How does a small helical protein hold on to a surface made mostly of nonpolar helical side chains, with polar and charged groups around its edges? It has to cover the greasy parts without crowding them, and without burying a charge that has no partner. Here that surface belongs to a bacterial winged helix-turn-helix transcriptional regulator, and the binder is a 74-residue minibinder.

Target sequence: MLNPDLFRALCDPTRAALVACIAKCGRGCSVSEVAECCSVDLSVVSRHLGVLARAGVLESRKEGRTVYYAVRYTALVTLLRSLANAFHECCPEGCGQGGGCCGSP

Starting binder: SLEERIEAKFDAFEAKLLRIEDPEQQDLLARFVASYIILTEALNPRSEESPRETMRVALRVLRRFRRRLRRRRQ

All structures and changes in binding described here are computed, and none has been measured. Each design mutates the parent, the best binder up to that point, and is compared with it.

What does K16->R do in the binder's first helix?

Prediction: Binding is expected to stay about the same, so the parent stays. Lysine lies against target F87 and hydrogen-bonds to its backbone. Arginine keeps that bond, adds one to the backbone of target H88, and leans on target E89 instead of F87. Either long, positive side chain seems to serve.

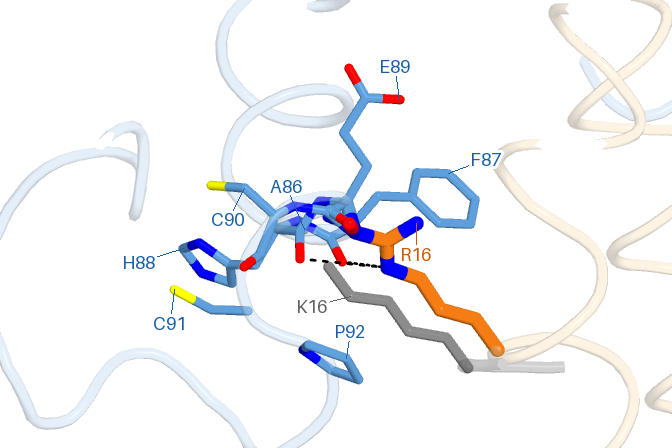
K16->R near target F87, H88 and E89, with the old side chain gray, the new one orange and target residues blue. Throughout, dashed lines are the polar contacts of just the one model drawn; the text follows the consensus of the predictions, so the two can differ.

How does F32->M + L43->I + E49->Q fare?

Prediction: It is roughly level with the parent by the score and is not kept. Methionine, flexible and nonpolar, covers the same target patch as phenylalanine: F7, L10, C11 and L83. Binder I43 settles against target A20 and A23, while Q49 retains the main-chain hydrogen bond to target K24. An aromatic ring appears optional at binder position 32.

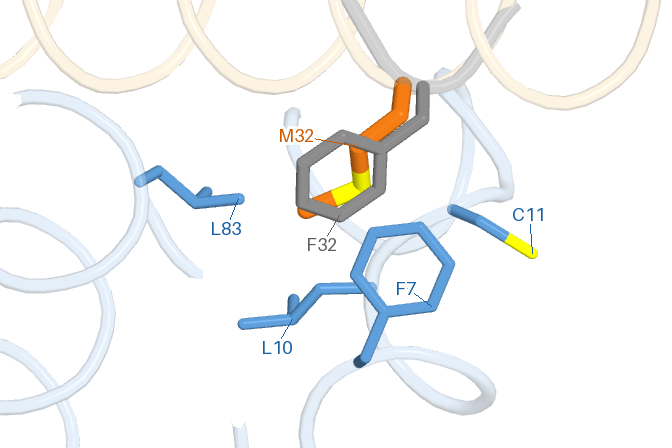
F32->M beside target F7, L10, C11 and L83.

What follows from F32->I + Y36->F + R52->L?

Prediction: This is expected to be a weaker binder, and it cannot be placed reliably on the target. Isoleucine branches close to the backbone, phenylalanine lacks the hydroxyl of the tyrosine lying on target L80 and L83, and leucine cannot replace arginine's hydrogen bond to target S39. Any of these could contribute.

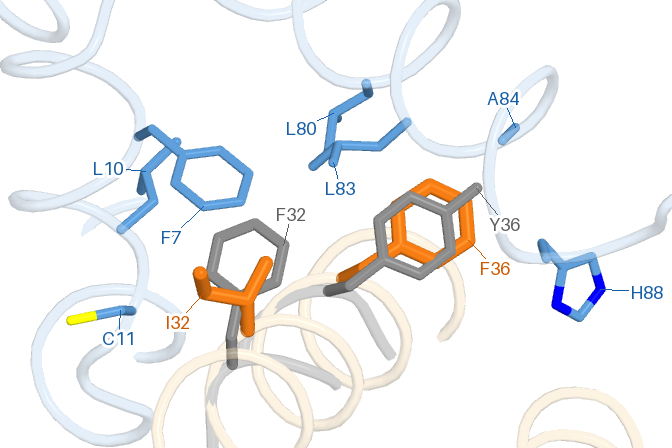
F32->I + Y36->F amid target F7, L10, C11, L80 and L83.

What about F13->L + Y36->G, in the first and second helices?

Prediction: Predicted binding is weaker, with no dependable binding geometry. In the parent, binder F13 rests on target F87, and binder Y36 on target L80 and L83. Removing both rings probably leaves nonpolar surface uncovered, and glycine may also loosen the helix.

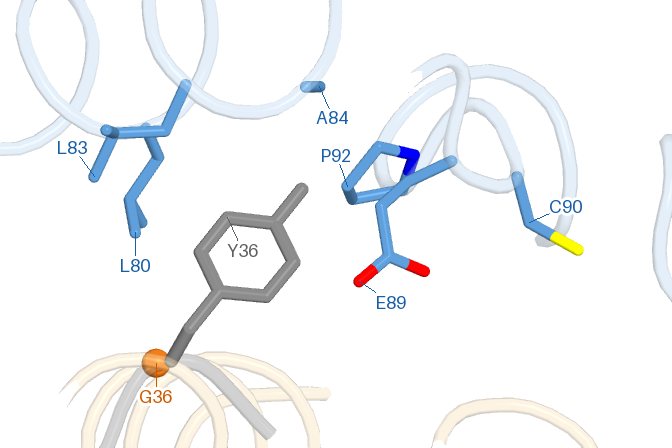
Y36->G, laid onto the parent's pose, near target L80, L83 and A84.

How does the second helix take F32->K + L39->V?

Prediction: The design is far inferior by the score, and its position on the target is uncertain. Lysine would bring a charge into the greasy patch around target F7 and L83. Valine may be too short to follow leucine to target L10, A16 and V19. Their separate costs are unknown.

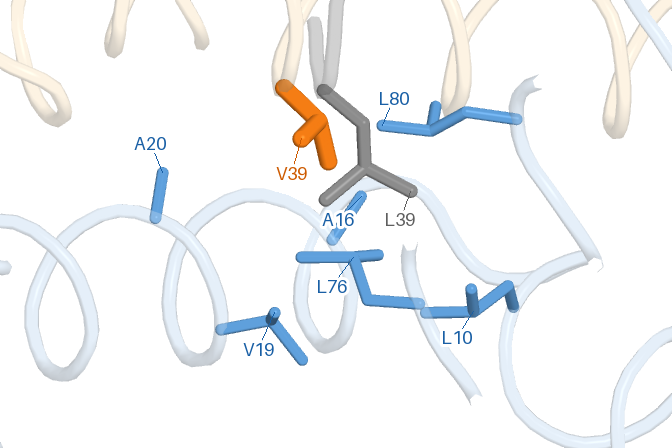
L39->V facing target L10, A16 and V19.

What happens with R52->E, a charge reversal in the third helix?

Prediction: Little changes in predicted binding, and the parent stands. Like arginine, glutamate touches target C38 and hydrogen-bonds to target S39. Elsewhere, binder A34 meets target P13 and binder S35 bonds to the backbone of target D12, while binder K16 loses its packing against target F87. Position 52 apparently needs no positive charge.

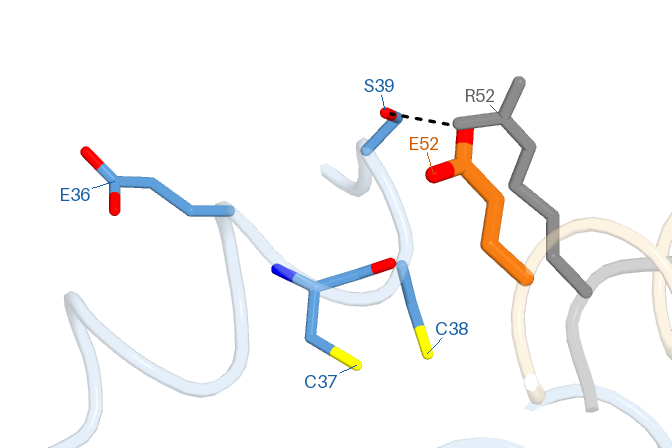
R52->E next to target C38 and S39.

Where does F32->L + A42->S lead?

Prediction: It is expected to be a stronger binder and becomes the parent. Leucine keeps target F7 and L83 but, in this model, lets go of L10 and C11. Binder position 42 trades contact with target A20 for a hydrogen bond from its main chain to target K24. The helix may sit more comfortably, though neither mutation can be credited alone.

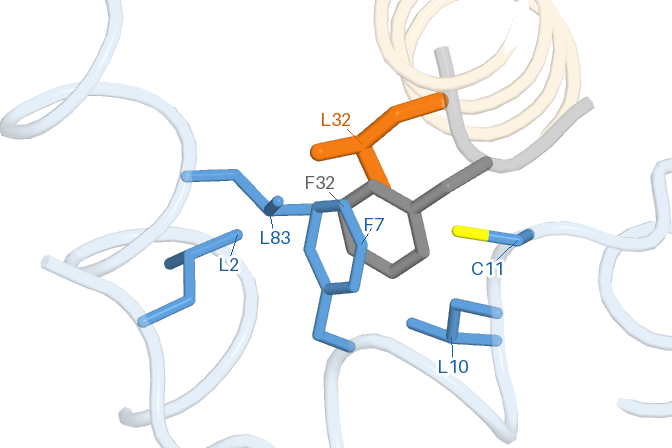
F32->L with target F7, L10, C11 and L83.

What is the effect of R31->W in the second helix?

Prediction: Predicted binding is much weaker, and no trustworthy complex emerges. Arginine only grazes target C11 and P13, so its contacts do little to explain the loss. Perhaps a flexible chain can bend away from this edge where a rigid indole cannot.

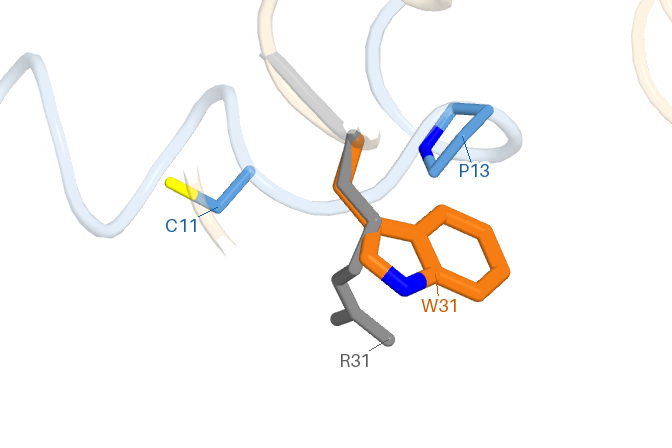
R31->W, laid onto the parent's pose, beside target C11 and P13.

How does M55->L in the third helix compare?

Prediction: This design is superior by the score and is carried forward. Methionine touches target T14 and A17; leucine holds both and adds P13. Its branched end plausibly fits this shallow surface better, with less flexibility to give up on binding.

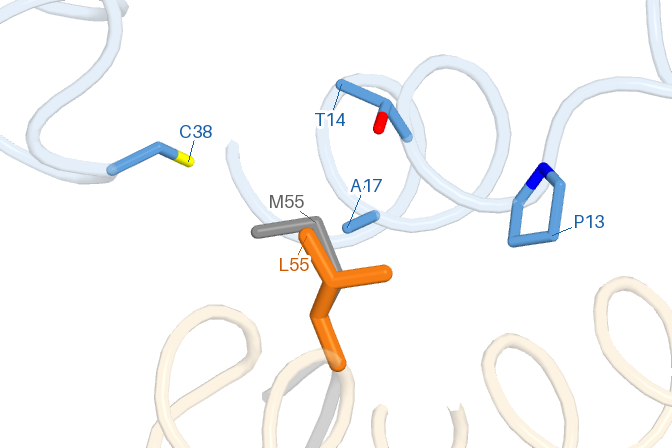
M55->L against target P13, T14 and A17.

What comes of F13->R + L39->Y?

Prediction: A much weaker binder is expected, with no well-defined placement. Arginine replaces the ring that meets target F87. Tyrosine brings bulk and a hydroxyl to the space leucine fills among target A16, V19 and L80. Either could spoil a close nonpolar fit.

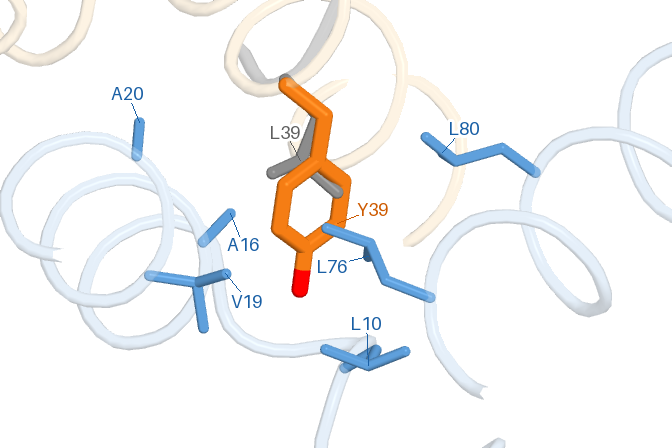
L39->Y among target A16, V19 and L80.

How does S35->L + Y36->K, at neighboring positions, turn out?

Prediction: Predicted binding is far weaker, and the model cannot settle on an arrangement. Serine hydrogen-bonds to the backbone of target L10, which leucine's larger side chain cannot do. Lysine puts a charge where tyrosine covers target L83, A84 and F87. Both changes look poorly matched to their surroundings.

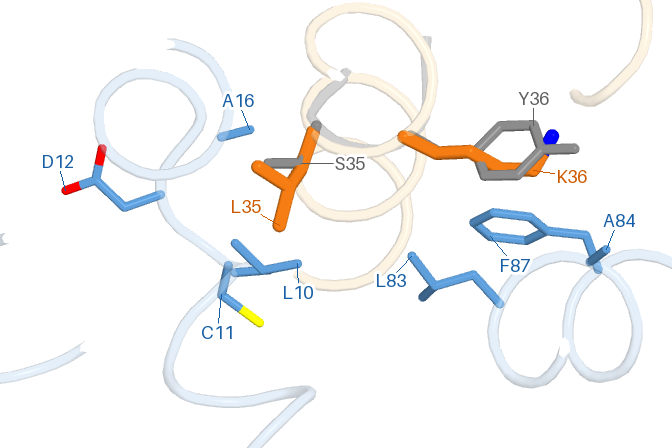
S35->L + Y36->K, laid onto the parent's pose, near target L10, L83, A84 and F87.

What does V33->L + Y36->S do?

Prediction: It is inferior to the parent by the score. Leucine still meets target F87, as valine does, but serine only brushes target L83 and F87 and no longer reaches A84. Binder K16 also loses its hold on target F87. Loss of the tyrosine ring is the likelier cause, although it is not tested alone.

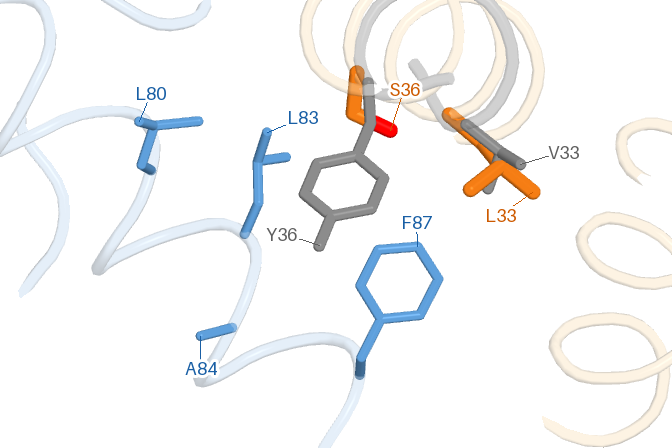
V33->L + Y36->S around target L83, A84 and F87.

What happens to the third helix with P51->M + R52->Y?

Prediction: This is expected to be a far weaker binder, and its docking is unresolved. Proline fits against target A20, C21 and K24 and suits the start of a helix, so methionine may disturb both fit and shape. Tyrosine may also be awkward beside target C38 and S39, where arginine and glutamate both fit.

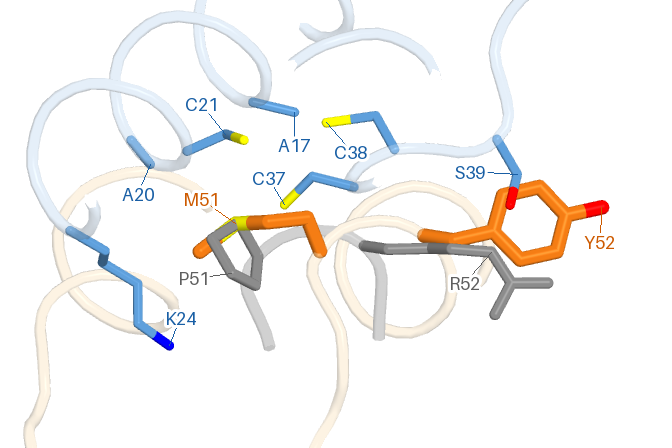
P51->M + R52->Y by target A20, C21, K24, C38 and S39.

How does R31->S + E48->K + R52->D perform?

Prediction: Predicted binding is stronger, and all three mutations pass into the parent. Binder S31 skims target C11 and P13 as arginine does, and loop position 48 has no lasting target contact before or after. Aspartate keeps target C38 but loses S39 and its hydrogen bond. The contacts do not explain the gain.

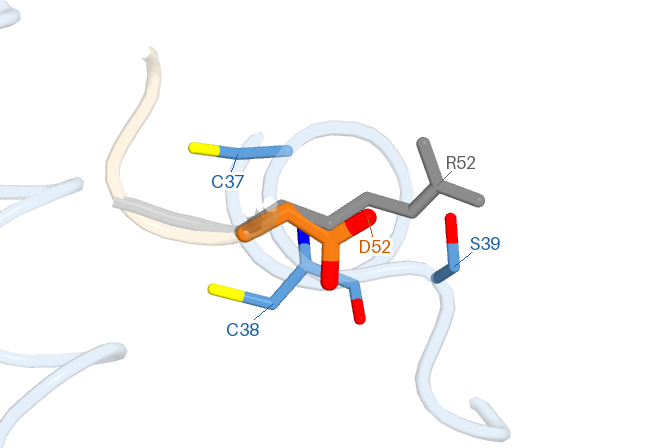
R52->D near target C37, C38 and S39.

What is the result of L43->M + L55->K?

Prediction: By the score, it is far inferior. Methionine rests on target L76, which leucine merely grazes along with A20 and A23. Lysine keeps target T14 and A17 but gives up P13. Methionine at 55 also lacks that contact, so the size of the loss may owe more to lysine's charge, or to the change at 43.

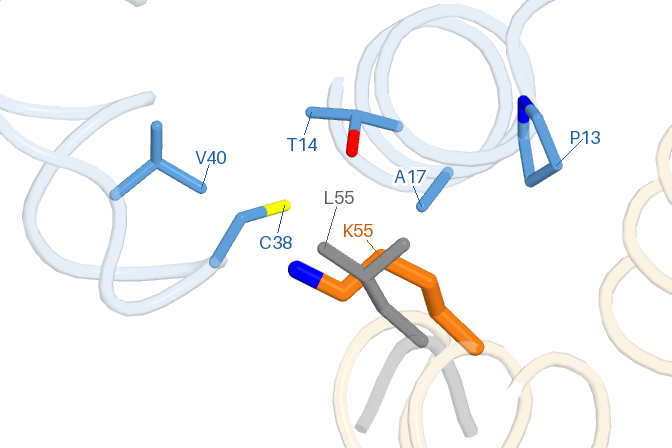
L55->K over target P13, T14 and A17.

What does K16->A do in the first helix?

Prediction: A weaker binder is expected. Lysine lies along target F87 and H88 and hydrogen-bonds to the F87 backbone, whereas alanine makes no persistent contact. Since arginine is tolerated here, the position seems to call for a long side chain ending in a hydrogen-bond donor.

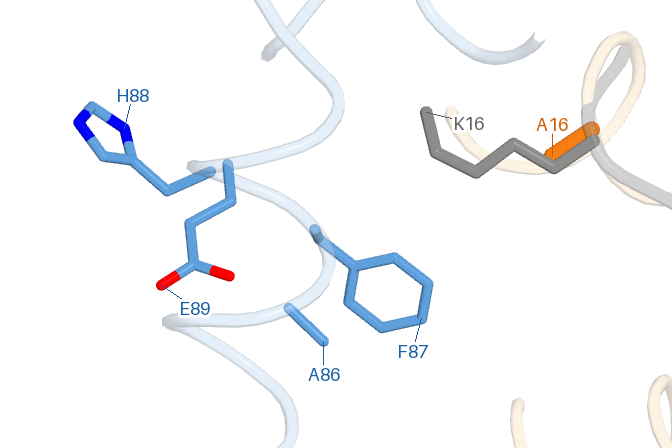
K16->A opposite target F87 and H88.

How does K9->R + A12->R fare in the same helix?

Prediction: The design is superior by the score and becomes the parent. Neither original residue holds a steady target contact. Now binder R9 forms a salt bridge with target E89, and binder R12 lightly brushes it. Binder F13 and Y36 also close on E89, the tyrosine with a hydrogen bond. The added positive charge may help gather this acidic loop, though the two mutations are not separated.

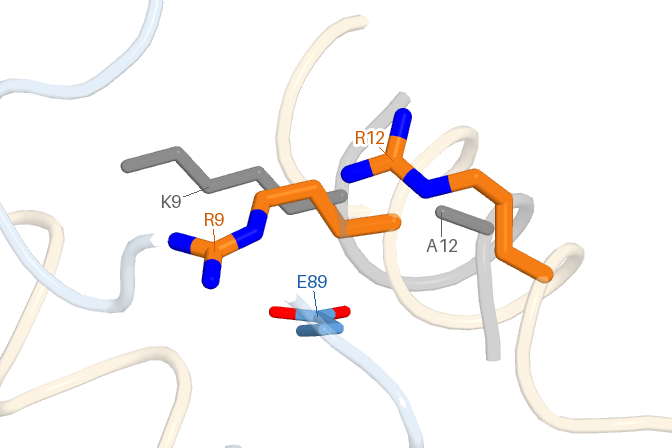
K9->R + A12->R near target E89.

What follows from R9->M + Y36->E?

Prediction: Predicted binding is much weaker. Methionine loses the salt bridge to target E89. Tyrosine spans target L80, L83, A84, F87 and E89, while glutamate retains only L83 and loses the hydrogen bond to E89. Its negative charge probably suits neither the nonpolar patch nor the nearby acid.

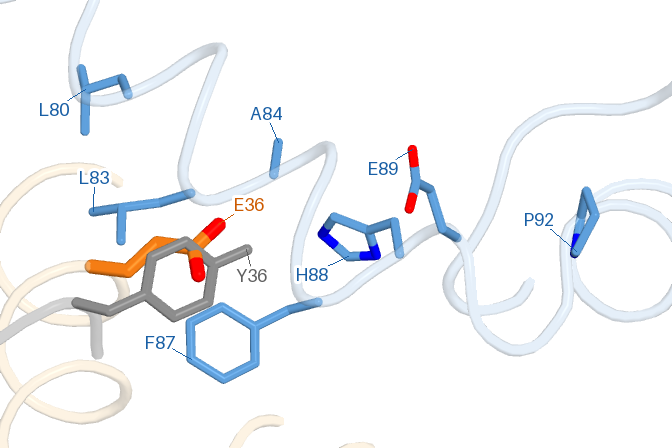
Y36->E among target L80, L83, A84, F87 and E89.

What about V33->I + L59->F?

Prediction: It is expected to be a far weaker binder. Isoleucine keeps target F87, while phenylalanine keeps target P13 and adds A17. Binder L62 also reaches target P13, but binder K16, I38 and P51 lose their packing with target F87, A17 and A20, respectively. The extra bulk may nudge the binder out of its seat.

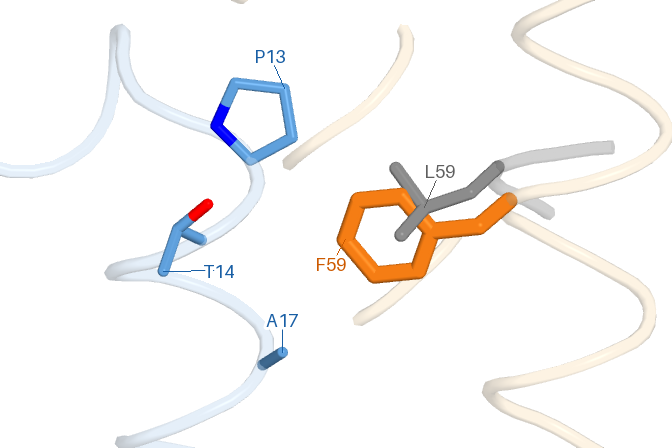
L59->F near target P13, T14 and A17, with the parent laid onto the new pose.

The best design overall carries K9->R + A12->R + R31->S + F32->L + A42->S + E48->K + R52->D + M55->L. It is expected to be a much stronger binder than the starting design, and its interface is modelled with confidence.

Final binder: SLEERIEARFDRFEAKLLRIEDPEQQDLLASLVASYIILTESLNPRSKESPDETLRVALRVLRRFRRRLRRRRQ

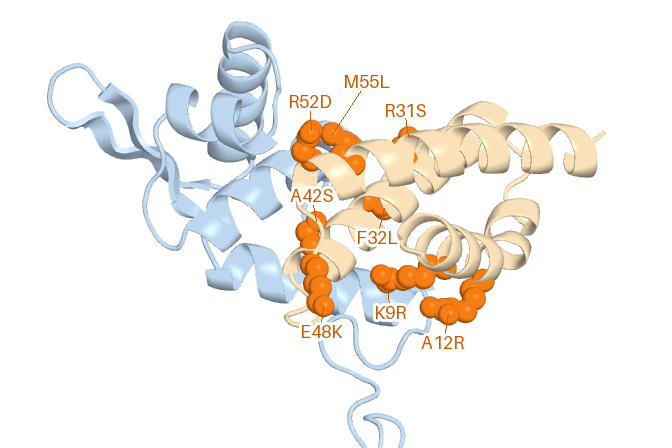
The final complex, with the target pale blue, the binder pale orange and side chains that differ from the start as orange spheres.

What does this target want from a binder? The predictions favor a largely nonpolar second helix at the center. Binder L32 covers target F7, L10, C11, L83 and F87 in the final model, binder I38 and L39 flank target A16, and a small polar S35 bonds to the target backbone. Tyrosine is favored at binder position 36, where its ring covers the patch around target L83 and it hydrogen-bonds to target E89. Every design replacing it scores lower, though always with other mutations present.

On one flank, the predictions favor binder F13 against target F87, lysine or arginine at 16 for the F87 backbone, and arginines at 9 and 12 near target E89. On the other, they favor binder P51 against target A20 and C21, and leucines at 55 and 59 over target P13. Binder position 52 accepts polar residues of either charge.

The predictions argue against tryptophan at binder position 31 and alanine at 16. Less certainly, because the evidence comes from combined mutations, they disfavor charges at 32, 36 and 55, a small residue at 36, and extra bulk at 35, 39, 51 and 59.